User: The target is a bacterial 3-keto-disaccharide hydrolase domain-containing protein.

Target sequence: MIRVTKAYAMRIATIGILPALCFLSPGFAKAEEIIPDTDQTTLLRGTARVSDGIRAVTGETDATGHGPITYYNVPFDEGTFSLSWKVEKEQSVAFVFDGKRNGKATHVLKVYVNGGPSKRSDENTLTLVTYDGSTRQKKKAKVVRHKHHADAGQWHEISVTFKGNQATVVVDRKTFTVTSERFRESIEKCGIGHFLETLQTKDVKIDTRT

Starting minibinder: GRRPLSSLSNDEFRALARRAFDEGRARSGPAARFSFGDFFAAMAASSSDDDDDDDDPFGSYYKAFRRLLRRA

Predicted structure:
Amino acid sequence: MIRVTKAYAMRIATIGILPALCFLSPGFAKAEEIIPDTDQTTLLRGTARVSDGIRAVTGETDATGHGPITYYNVPFDEGTFSLSWKVEKEQSVAFVFDGKRNGKATHVLKVYVNGGPSKRSDENTLTLVTYDGSTRQKKKAKVVRHKHHADAGQWHEISVTFKGNQATVVVDRKTFTVTSERFRESIEKCGIGHFLETLQTKDVKIDTRT
Amino acid sequence: GRRPLSSLSNDEFRALARRAFDEGRARSGPAARFSFGDFFAAMAASSSDDDDDDDDPFGSYYKAFRRLLRRA
Repeated sequence: MIRVTKAYAMRIATIGILPALCFLSPGFAKAEEIIPDTDQTTLLRGTARVSDGIRAVTGETDATGHGPITYYNVPFDEGTFSLSWKVEKEQSVAFVFDGKRNGKATHVLKVYVNGGPSKRSDENTLTLVTYDGSTRQKKKAKVVRHKHHADAGQWHEISVTFKGNQATVVVDRKTFTVTSERFRESIEKCGIGHFLETLQTKDVKIDTRT
Repeated sequence: GRRPLSSLSNDEFRALARRAFDEGRARSGPAARFSFGDFFAAMAASSSDDDDDDDDPFGSYYKAFRRLLRRA
């Protein structure tokens, strides 16, 4: 069961015509800051509660062992997806970015942020997975792993900016960059998944001001 | 038979995932580049349609986890 309260999300999005017209201007493209509303947010597995601007997803897994995923179904070409997140005990979260090919959602980029029980754990990593293959080469994922420590029990920030063939991932104050020709394609949805624990998120937005 | 995942504590579930990771690493050979954290996060990010996909870079790890889960 998914319960989402969106009282604050309705105050601004009443007039859609002017932002669309500005977005179509021929000169310097105007951008839009989008805060996903309830209709743009789906939860696959688990339950969600929102209180004081913080969304808490409590983990329930399905029979195959997969954890909860929240998707923000806000398509964009170039722009920045950002949020703050906190897990209670152990850092293990995944950020997912899907495009569309042949009418079907397909993976473009995943970012894994992981932590072990201490600052020196080998499990303290940030991992980037890019999906560059053609439709015939689904196994062609590239994996780049970095050392990175993000304490559980504390708020962390991520932003992922797509511009041209480049994705720039910033976690707290640390910047990671990866390239793929797939990044030139539209991003159809962004998401965050976790496993076993309660995930809190706040300040979710998509900003197409490049 | 099937059994619910709720019969395992978080520590028990994590230990099961660790064993699945070790089996997956052994099958992947010396070029394996994944950490346990990568595997664990990948499990969280998979849709239900991805759970049998050998094309996923963690597919063998996840299959080992499901096999061990059925036995636990």

All structures and binding effects discussed here are computed predictions rather than measurements.

Consider Phe65→Leu, in the binder's fourth helix, where the ring rests on target Gly65. Does it raise, lower, or preserve predicted binding?

Model: It preserves it. Leucine only grazes target Thr64 and Gly65, and two contacts disappear elsewhere: binder Arg18 with target Glu123, and binder Ala44 with target Phe195. The ring appears dispensable. The starting design remains the baseline.

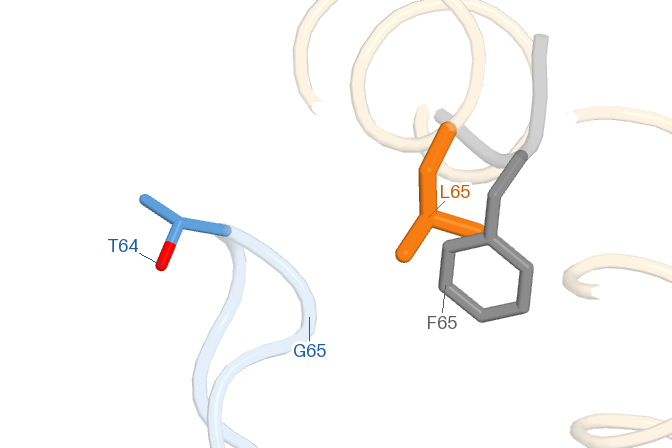
Phe65→Leu beside target Thr64 and Gly65, with the old side chain gray, the new one orange and target residues blue. Dashes in these pictures mark polar contacts in a single prediction; the text goes by what most predictions agree on, which may be fewer bonds.

User: Binder Arg14 forms a salt bridge with target Glu90, while Phe34 and Ala42 lie against target Val143 and Tyr112, respectively. Does Arg14→Glu/Phe34→Tyr/Ala42→Leu weaken the interaction?

Model: Yes, it weakens the predicted interaction, and no reliable bound arrangement emerges. Charge repulsion near target Glu90 or crowding at Tyr112 could contribute, but the three substitutions cannot be separated.

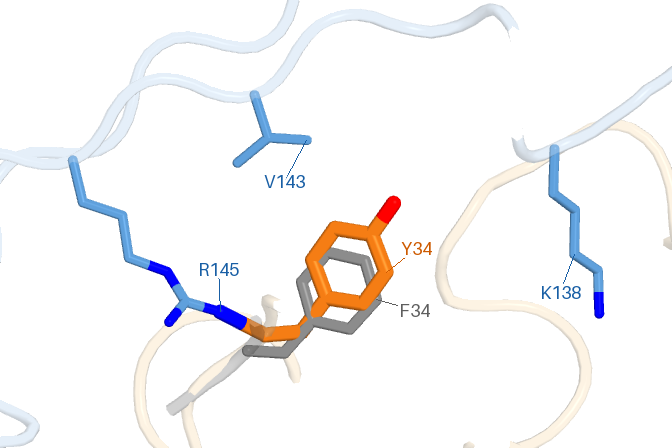
Phe34→Tyr with target Lys138, Val143 and Arg145.

User: In the binder's first helix, Phe13 contacts target Phe195 and Leu196. Weaker or stronger: the binder with Phe13→Leu?

Model: Stronger, by prediction, and this becomes the baseline. Leucine keeps the contact with target Leu196 and gives up Phe195. A smaller hydrophobic side chain may settle more easily against this loop, though the contacts alone do not explain the gain.

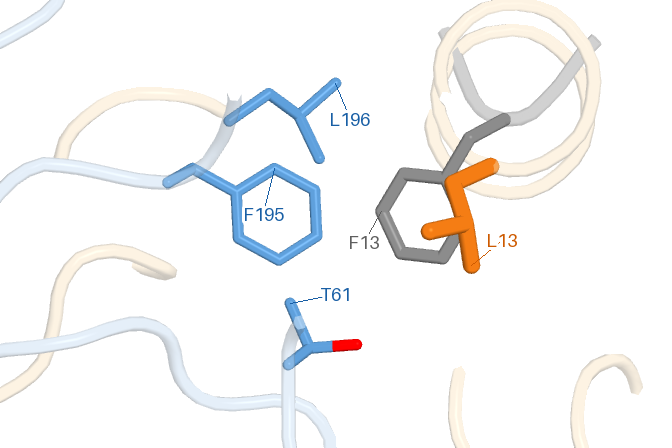
Phe13→Leu with target Thr61, Phe195 and Leu196.

User: Next door, binder Arg14 now pairs with target Glu90 and Glu197 and leans on Leu196. Is the Arg14→Lys variant an improvement over the baseline?

Model: No, its predicted binding is on par, so arginine stays. Lysine still meets target Leu196 and trades the salt bridges for a hydrogen bond to the Glu90 backbone. Binder Pro57 also leaves target Ala141. Those particular salt bridges seem replaceable.

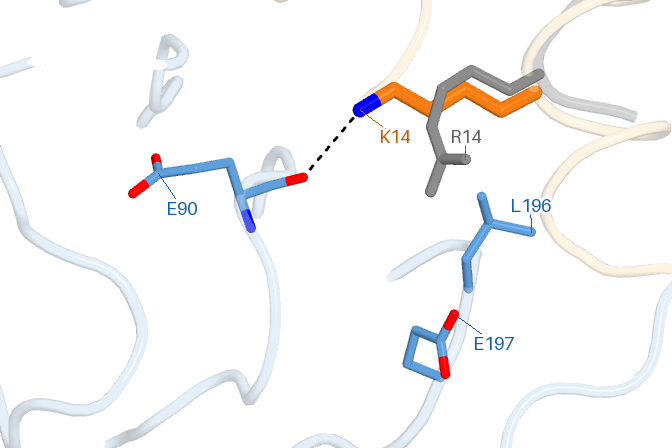
Arg14→Lys with target Glu90, Leu196 and Glu197.

User: Binder Leu5 touches target Thr61 and Asp62, binder Phe40 meets target Ser92, Phe195 and Leu196, and binder Pro57 rests on target Ala141. Following Leu5→Met/Phe40→Tyr/Pro57→Ala, how does binding compare with the baseline?

Model: It is predicted to be far worse, and the binder cannot be placed with confidence. Burying a tyrosine hydroxyl or loosening a loop by removing proline might be costly, but no single substitution can be blamed.

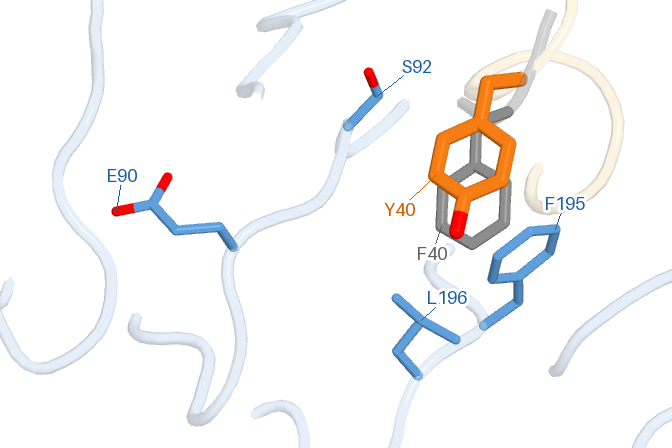
Phe40→Tyr with target Glu90, Ser92, Phe195 and Leu196.

User: Ser46, in a binder loop, hydrogen-bonds through its backbone to target Arg45. Explain briefly how Ser46→Glu changes binding.

Model: It leaves predicted binding as is. Glutamate keeps the backbone bond, lies against target His66 and forms a salt bridge with target Lys110. The cost of taking a charge out of water may cancel those additions. Serine stays.

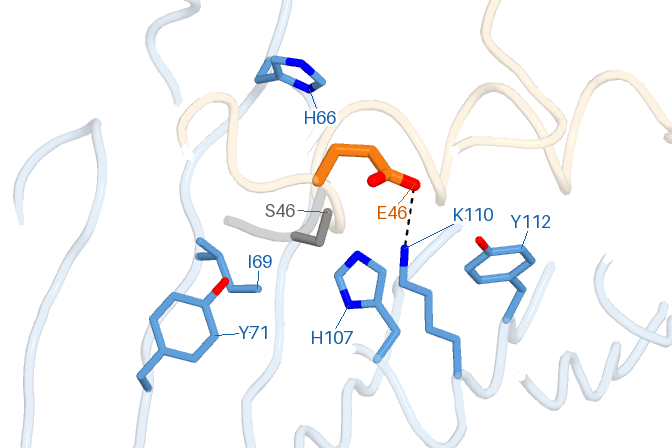
Ser46→Glu with target residues including His66, His107 and Lys110.

User: Consider Leu5→Tyr/Ser47→Gln/Asp56→Pro, all in binder loops. Leu5 sits against target Thr61 and Asp62, the Ser47 backbone bonds to target Tyr71, and Asp56 skims target Tyr131. Does this raise, lower, or preserve binding?

Model: It lowers predicted binding. The binder shifts, leaving Tyr5 only brushing target Thr61 and Gly65, and Gln47 brushing target His66. Pro56 meets target Lys139, but neighboring Pro57 loses target Ala141. The missing bond to Tyr71 may matter, although the effects are entangled.

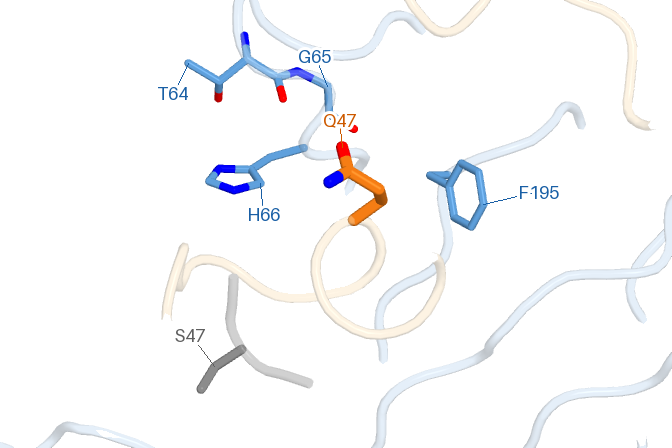
Ser47→Gln with target Thr64, Gly65, His66 and Phe195, the old binder laid onto the new pose.

User: Binder Ala44 ends the second helix against target Gly193 and His194, Ala45 lightly touches target Ile69 and Val96, and Tyr62 rests on target His66. Does Ala44→Gly/Ala45→Ser/Tyr62→Arg weaken the interaction?

Model: No, the modelled interaction tightens, and all three enter the baseline. Gly44 makes only glancing contacts, the Ser45 backbone bonds to target Lys110, and Arg62 bonds to the backbone of target Gly65 while staying against His66. The new hydrogen bonds or the room freed at position 44 could help, but none is tested alone.

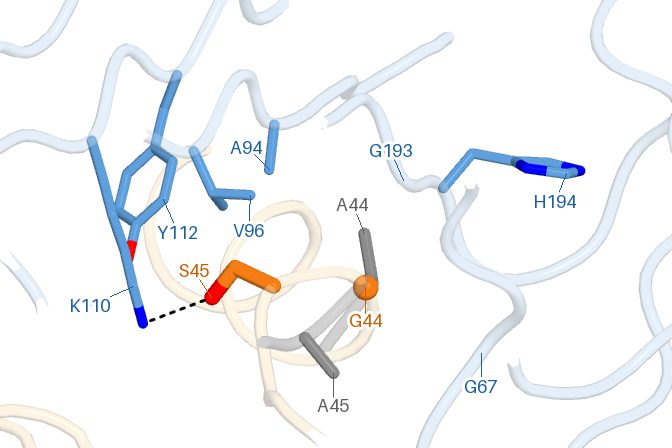
Ala44→Gly/Ala45→Ser with target residues including Lys110, Tyr112, Gly193 and His194.

User: Arg66, in the binder's fourth helix, lies against target Thr64. Weaker or stronger: the binder with Arg66→Leu?

Model: Neither, by prediction, so arginine stays. Leucine covers target Thr64 and Gly65. Binder Arg62 gains a hydrogen bond to target His66, while binder Arg14 approaches the like charge of target Lys89, so gains and costs may balance.

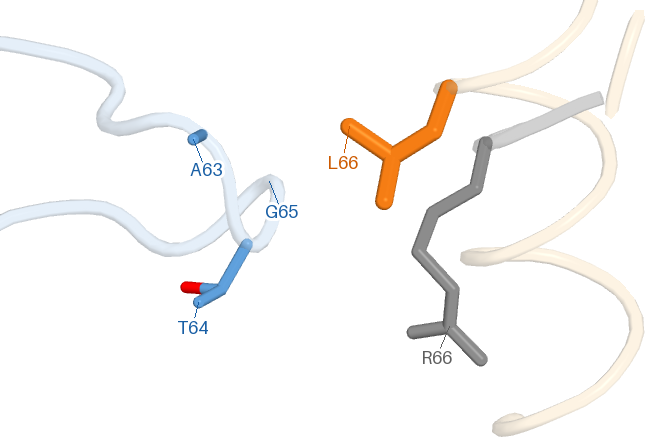
Arg66→Leu with target Ala63, Thr64 and Gly65.

User: Phe40, in the binder's second helix, contacts target Ser92, Phe195 and Leu196. Is the Phe40→Leu variant an improvement over the baseline?

Model: Yes, a predicted improvement, and it is carried forward. Leucine retains target Ser92 and Phe195. Binder Ala41 now reaches target Val93 and binder Asp55 reaches target Lys139, although Leu5 loses target Thr61 and Arg18 loses its salt bridge to target Glu123. The smaller side chain plausibly lets the helix seat better against the target's strand.

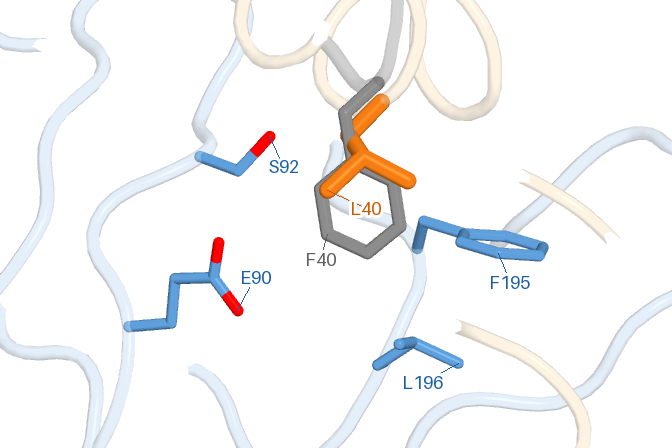
Phe40→Leu with target Glu90, Ser92, Phe195 and Leu196.

User: Binder loop residue Asp54 just grazes target Lys139. Following Asp54→Pro, how does the binder compare with the baseline?

Model: It is expected to bind worse. Proline skims target Lys140. Binder Arg14, Ala41 and Asp55 lose their contacts with target Glu197, Val93 and Lys139, respectively, while binder Arg18 regains target Glu123 and Ser46 bonds to target His66. Proline's restricted backbone may reshape the loop and disturb distant contacts.

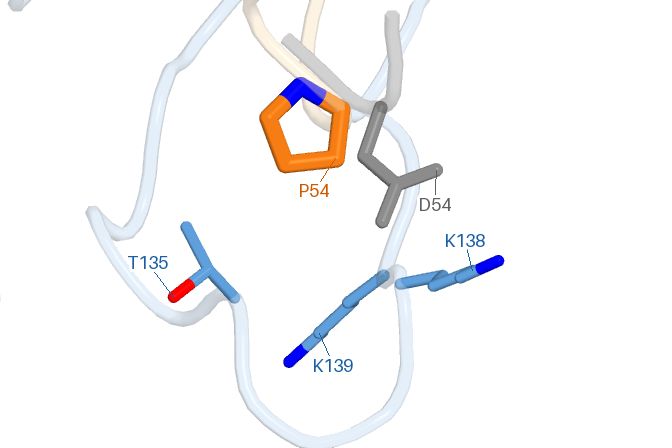
Asp54→Pro with target Thr135, Lys138 and Lys139.

User: Ser35, in the loop before the binder's second helix, lightly touches target Asn114, Glu123, Thr125 and Arg145. Explain briefly how Ser35→Thr changes binding.

Model: It sharply erodes predicted binding, leaving no trustworthy bound structure. Threonine adds only a methyl group, but branching so close to the backbone may not suit the local space or the turn into the helix.

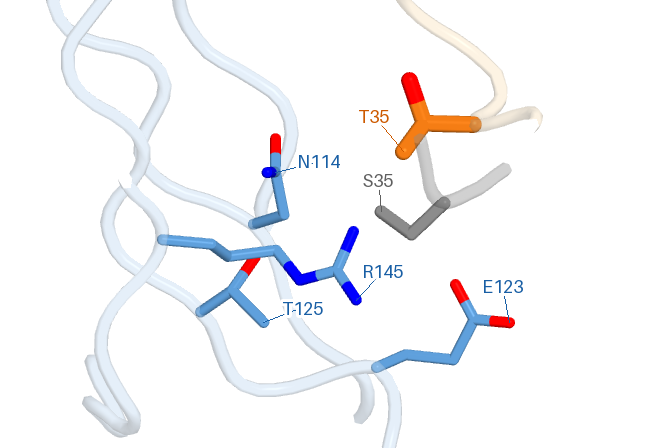
Ser35→Thr with target Asn114, Glu123, Thr125 and Arg145, the variant laid onto the earlier design's pose.

User: Consider Gly37→Leu/Leu40→Phe/Ala41→Ile in the binder's second helix. The Gly37 backbone bonds to target Ser92, Leu40 meets target Ser92 and Phe195, and Ala41 meets target Val93 and Tyr112. Does this raise, lower, or preserve binding?

Model: It greatly lowers predicted binding. Leu37 contacts target Asn114 and Glu123 instead of bonding to Ser92, Phe40 contacts target Phe195 and Leu196, and Ile41 spreads across target Ser92, Val93, Ala94, Tyr112 and His194. Binder Ala42 loses target Tyr112, and Asp55 loses target Lys139. The combined bulk may prop the helix out of position despite the new contacts.

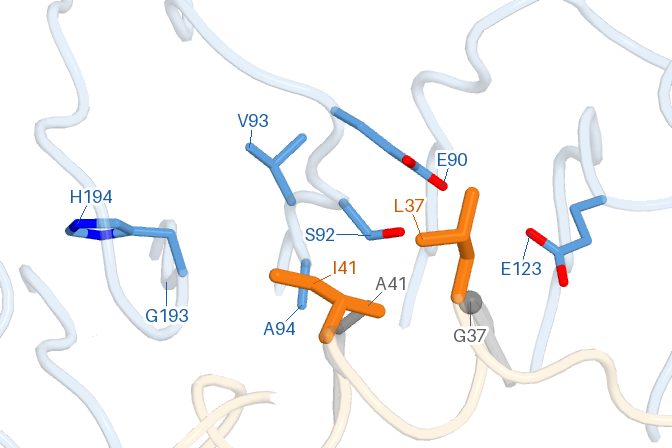
Gly37→Leu/Ala41→Ile with target residues including Ser92, Val93, Ala94 and Glu123.

User: Binder Arg18 has no lasting target contact in the baseline, and Ser35 brushes target Asn114, Glu123, Thr125 and Arg145. Does Arg18→His/Ser35→Tyr weaken the interaction?

Model: Yes, it weakens the computed interaction. His18 finds no stable partner, while Tyr35 lies across target Asp122, Glu123, Thr125 and Arg145. Binder Leu5, Asn10 and Ala17 gain contacts, but Ala41 loses target Val93 and Asp55 loses target Lys139. The ring may tilt the binder, though an effect of His18 cannot be excluded.

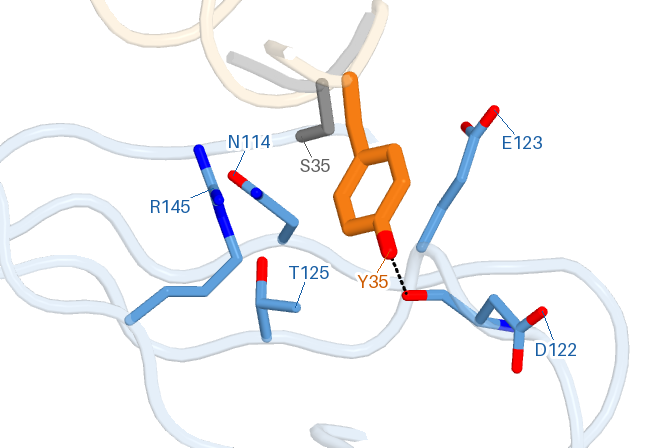
Ser35→Tyr with target Asn114, Asp122, Glu123, Thr125 and Arg145.

User: Asp38, in the binder's second helix, lies against target Tyr112 and Thr127, hydrogen-bonds to Asn114 and Thr127, and forms a salt bridge with Arg145. Binder Asp54 grazes target Lys139. Explain briefly how Asp38→Ile/Asp54→Asn changes binding.

Model: It boosts predicted binding, and both join the baseline. Ile38 nestles against target Tyr112 and Asn114, while Asn54 has no persistent contact. The backbone of binder Ser47 now bonds to target Arg45 and binder Asp49 bonds to target His66, although Asp55 loses target Lys139. Nonpolar packing may be worth more here than polar bonds that require stripping water from aspartate, but this pair does not isolate the cause.

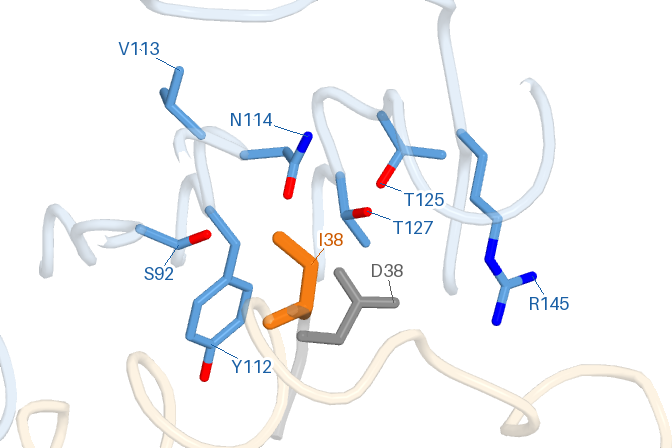
Asp38→Ile with target residues including Tyr112, Asn114, Thr127 and Arg145.

User: Binder Ile38 now sits against target Tyr112 and Asn114. Weaker or stronger: the binder with Ile38→Phe?

Model: Much weaker, by prediction, with no dependable placement on the target. Hydrophobicity alone seems insufficient, and the rigid ring is probably too large or the wrong shape for this site.

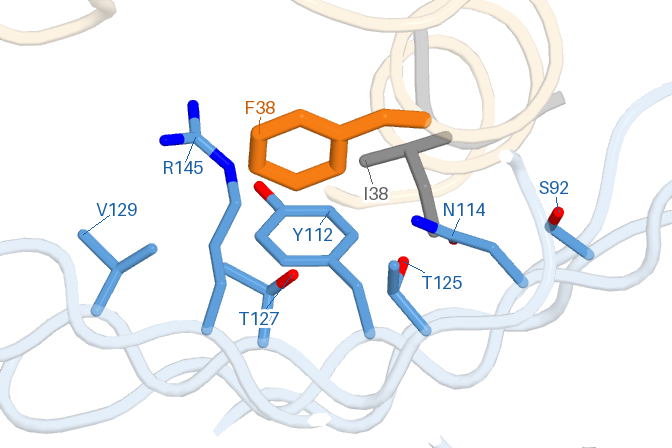
Ile38→Phe with target residues including Tyr112, Asn114 and Val129.

User: Is the Ile38→Asp variant, which replaces that same side chain against target Tyr112 and Asn114, an improvement over the baseline?

Model: No, it is a large predicted step backward. Aspartate touches target Tyr112 and bonds to Thr127, without recovering the Arg145 salt bridge. Binder Ser47, Asp51 and Asp55 lose their contacts with target Arg45, His107 and Lys140, respectively. Because Asn54 is still present, this points to isoleucine as the source of the earlier gain.

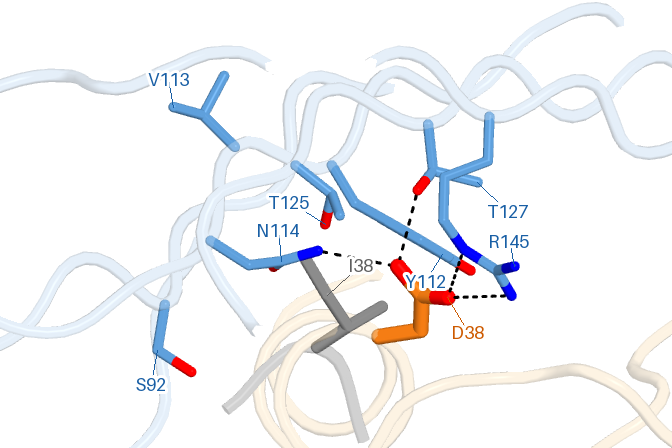
Ile38→Asp with target residues including Tyr112, Asn114, Thr127 and Arg145.

User: Binder loop residue Ser6 has no regular target partner, and Ile38 still meets target Tyr112 and Asn114. Following Ser6→Asn/Ile38→Leu, how does the binder compare with the baseline?

Model: It is predicted to bind far worse. Asn6 skims target Glu60, and Leu38 keeps isoleucine's partners. Binder Asp49 gains target Thr64, but binder Asn10, Phe34 and Met43 lose target Leu196, Val143 and His66, respectively. Leucine's different branching may unseat the helix, although Asn6 could share responsibility.

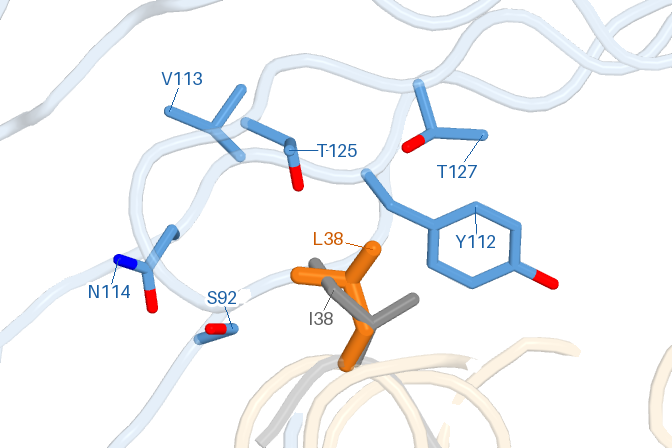
Ile38→Leu with target residues including Tyr112, Asn114 and Thr127.

User: Which design is best overall?

Model: The one carrying Phe13→Leu/Asp38→Ile/Phe40→Leu/Ala44→Gly/Ala45→Ser/Asp54→Asn/Tyr62→Arg. It is predicted to bind far better than the start, with a confidently modelled interface.

Its sequence: GRRPLSSLSNDELRALARRAFDEGRARSGPAARFSFGIFLAAMGSSSSDDDDDNDDPFGSYRKAFRRLLRRA

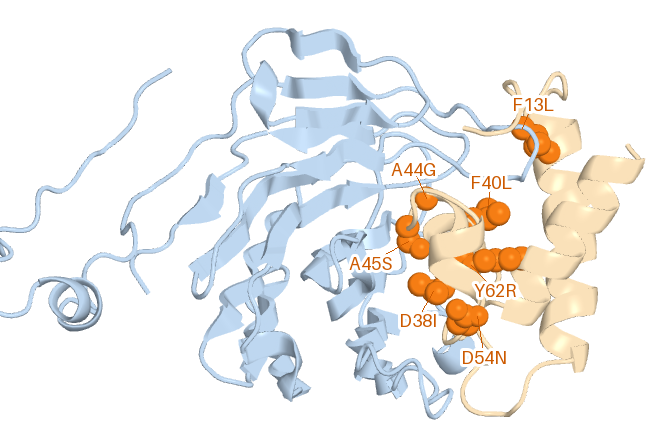
The whole final complex, with the target pale blue, the binder pale orange and side chains that differ from the start as orange spheres.

User: What does this target want from a binder?

Model: The predictions favor a closely seated second helix with compact side chains. Binder position 38 does best with isoleucine against target Tyr112 and Asn114. Leucine is preferred to phenylalanine both at 40, against target Phe195, and at 13 in the first helix, against target Leu196. Small residues at 37, 41 and 42 look safest, though that evidence comes from combined substitutions.

Polar contacts surround this core. In the final model, binder Ser45 bonds to target Lys110 and Tyr112, and binder loop backbones bond to target Arg45 and Arg145. Gly44, Ser45 and Arg62 are favored as a group, although Arg62 ends up near the like charge of target Lys110. Lysine at binder position 14, glutamate at 46 and leucine at 65 or 66 are tolerated without predicted benefit.

The predictions disfavor aspartate or phenylalanine at 38, threonine at 35 and proline at 54. With less certainty, they also argue against leucine at 38, tyrosine at 35 and added bulk along the second helix, even where it creates more contacts.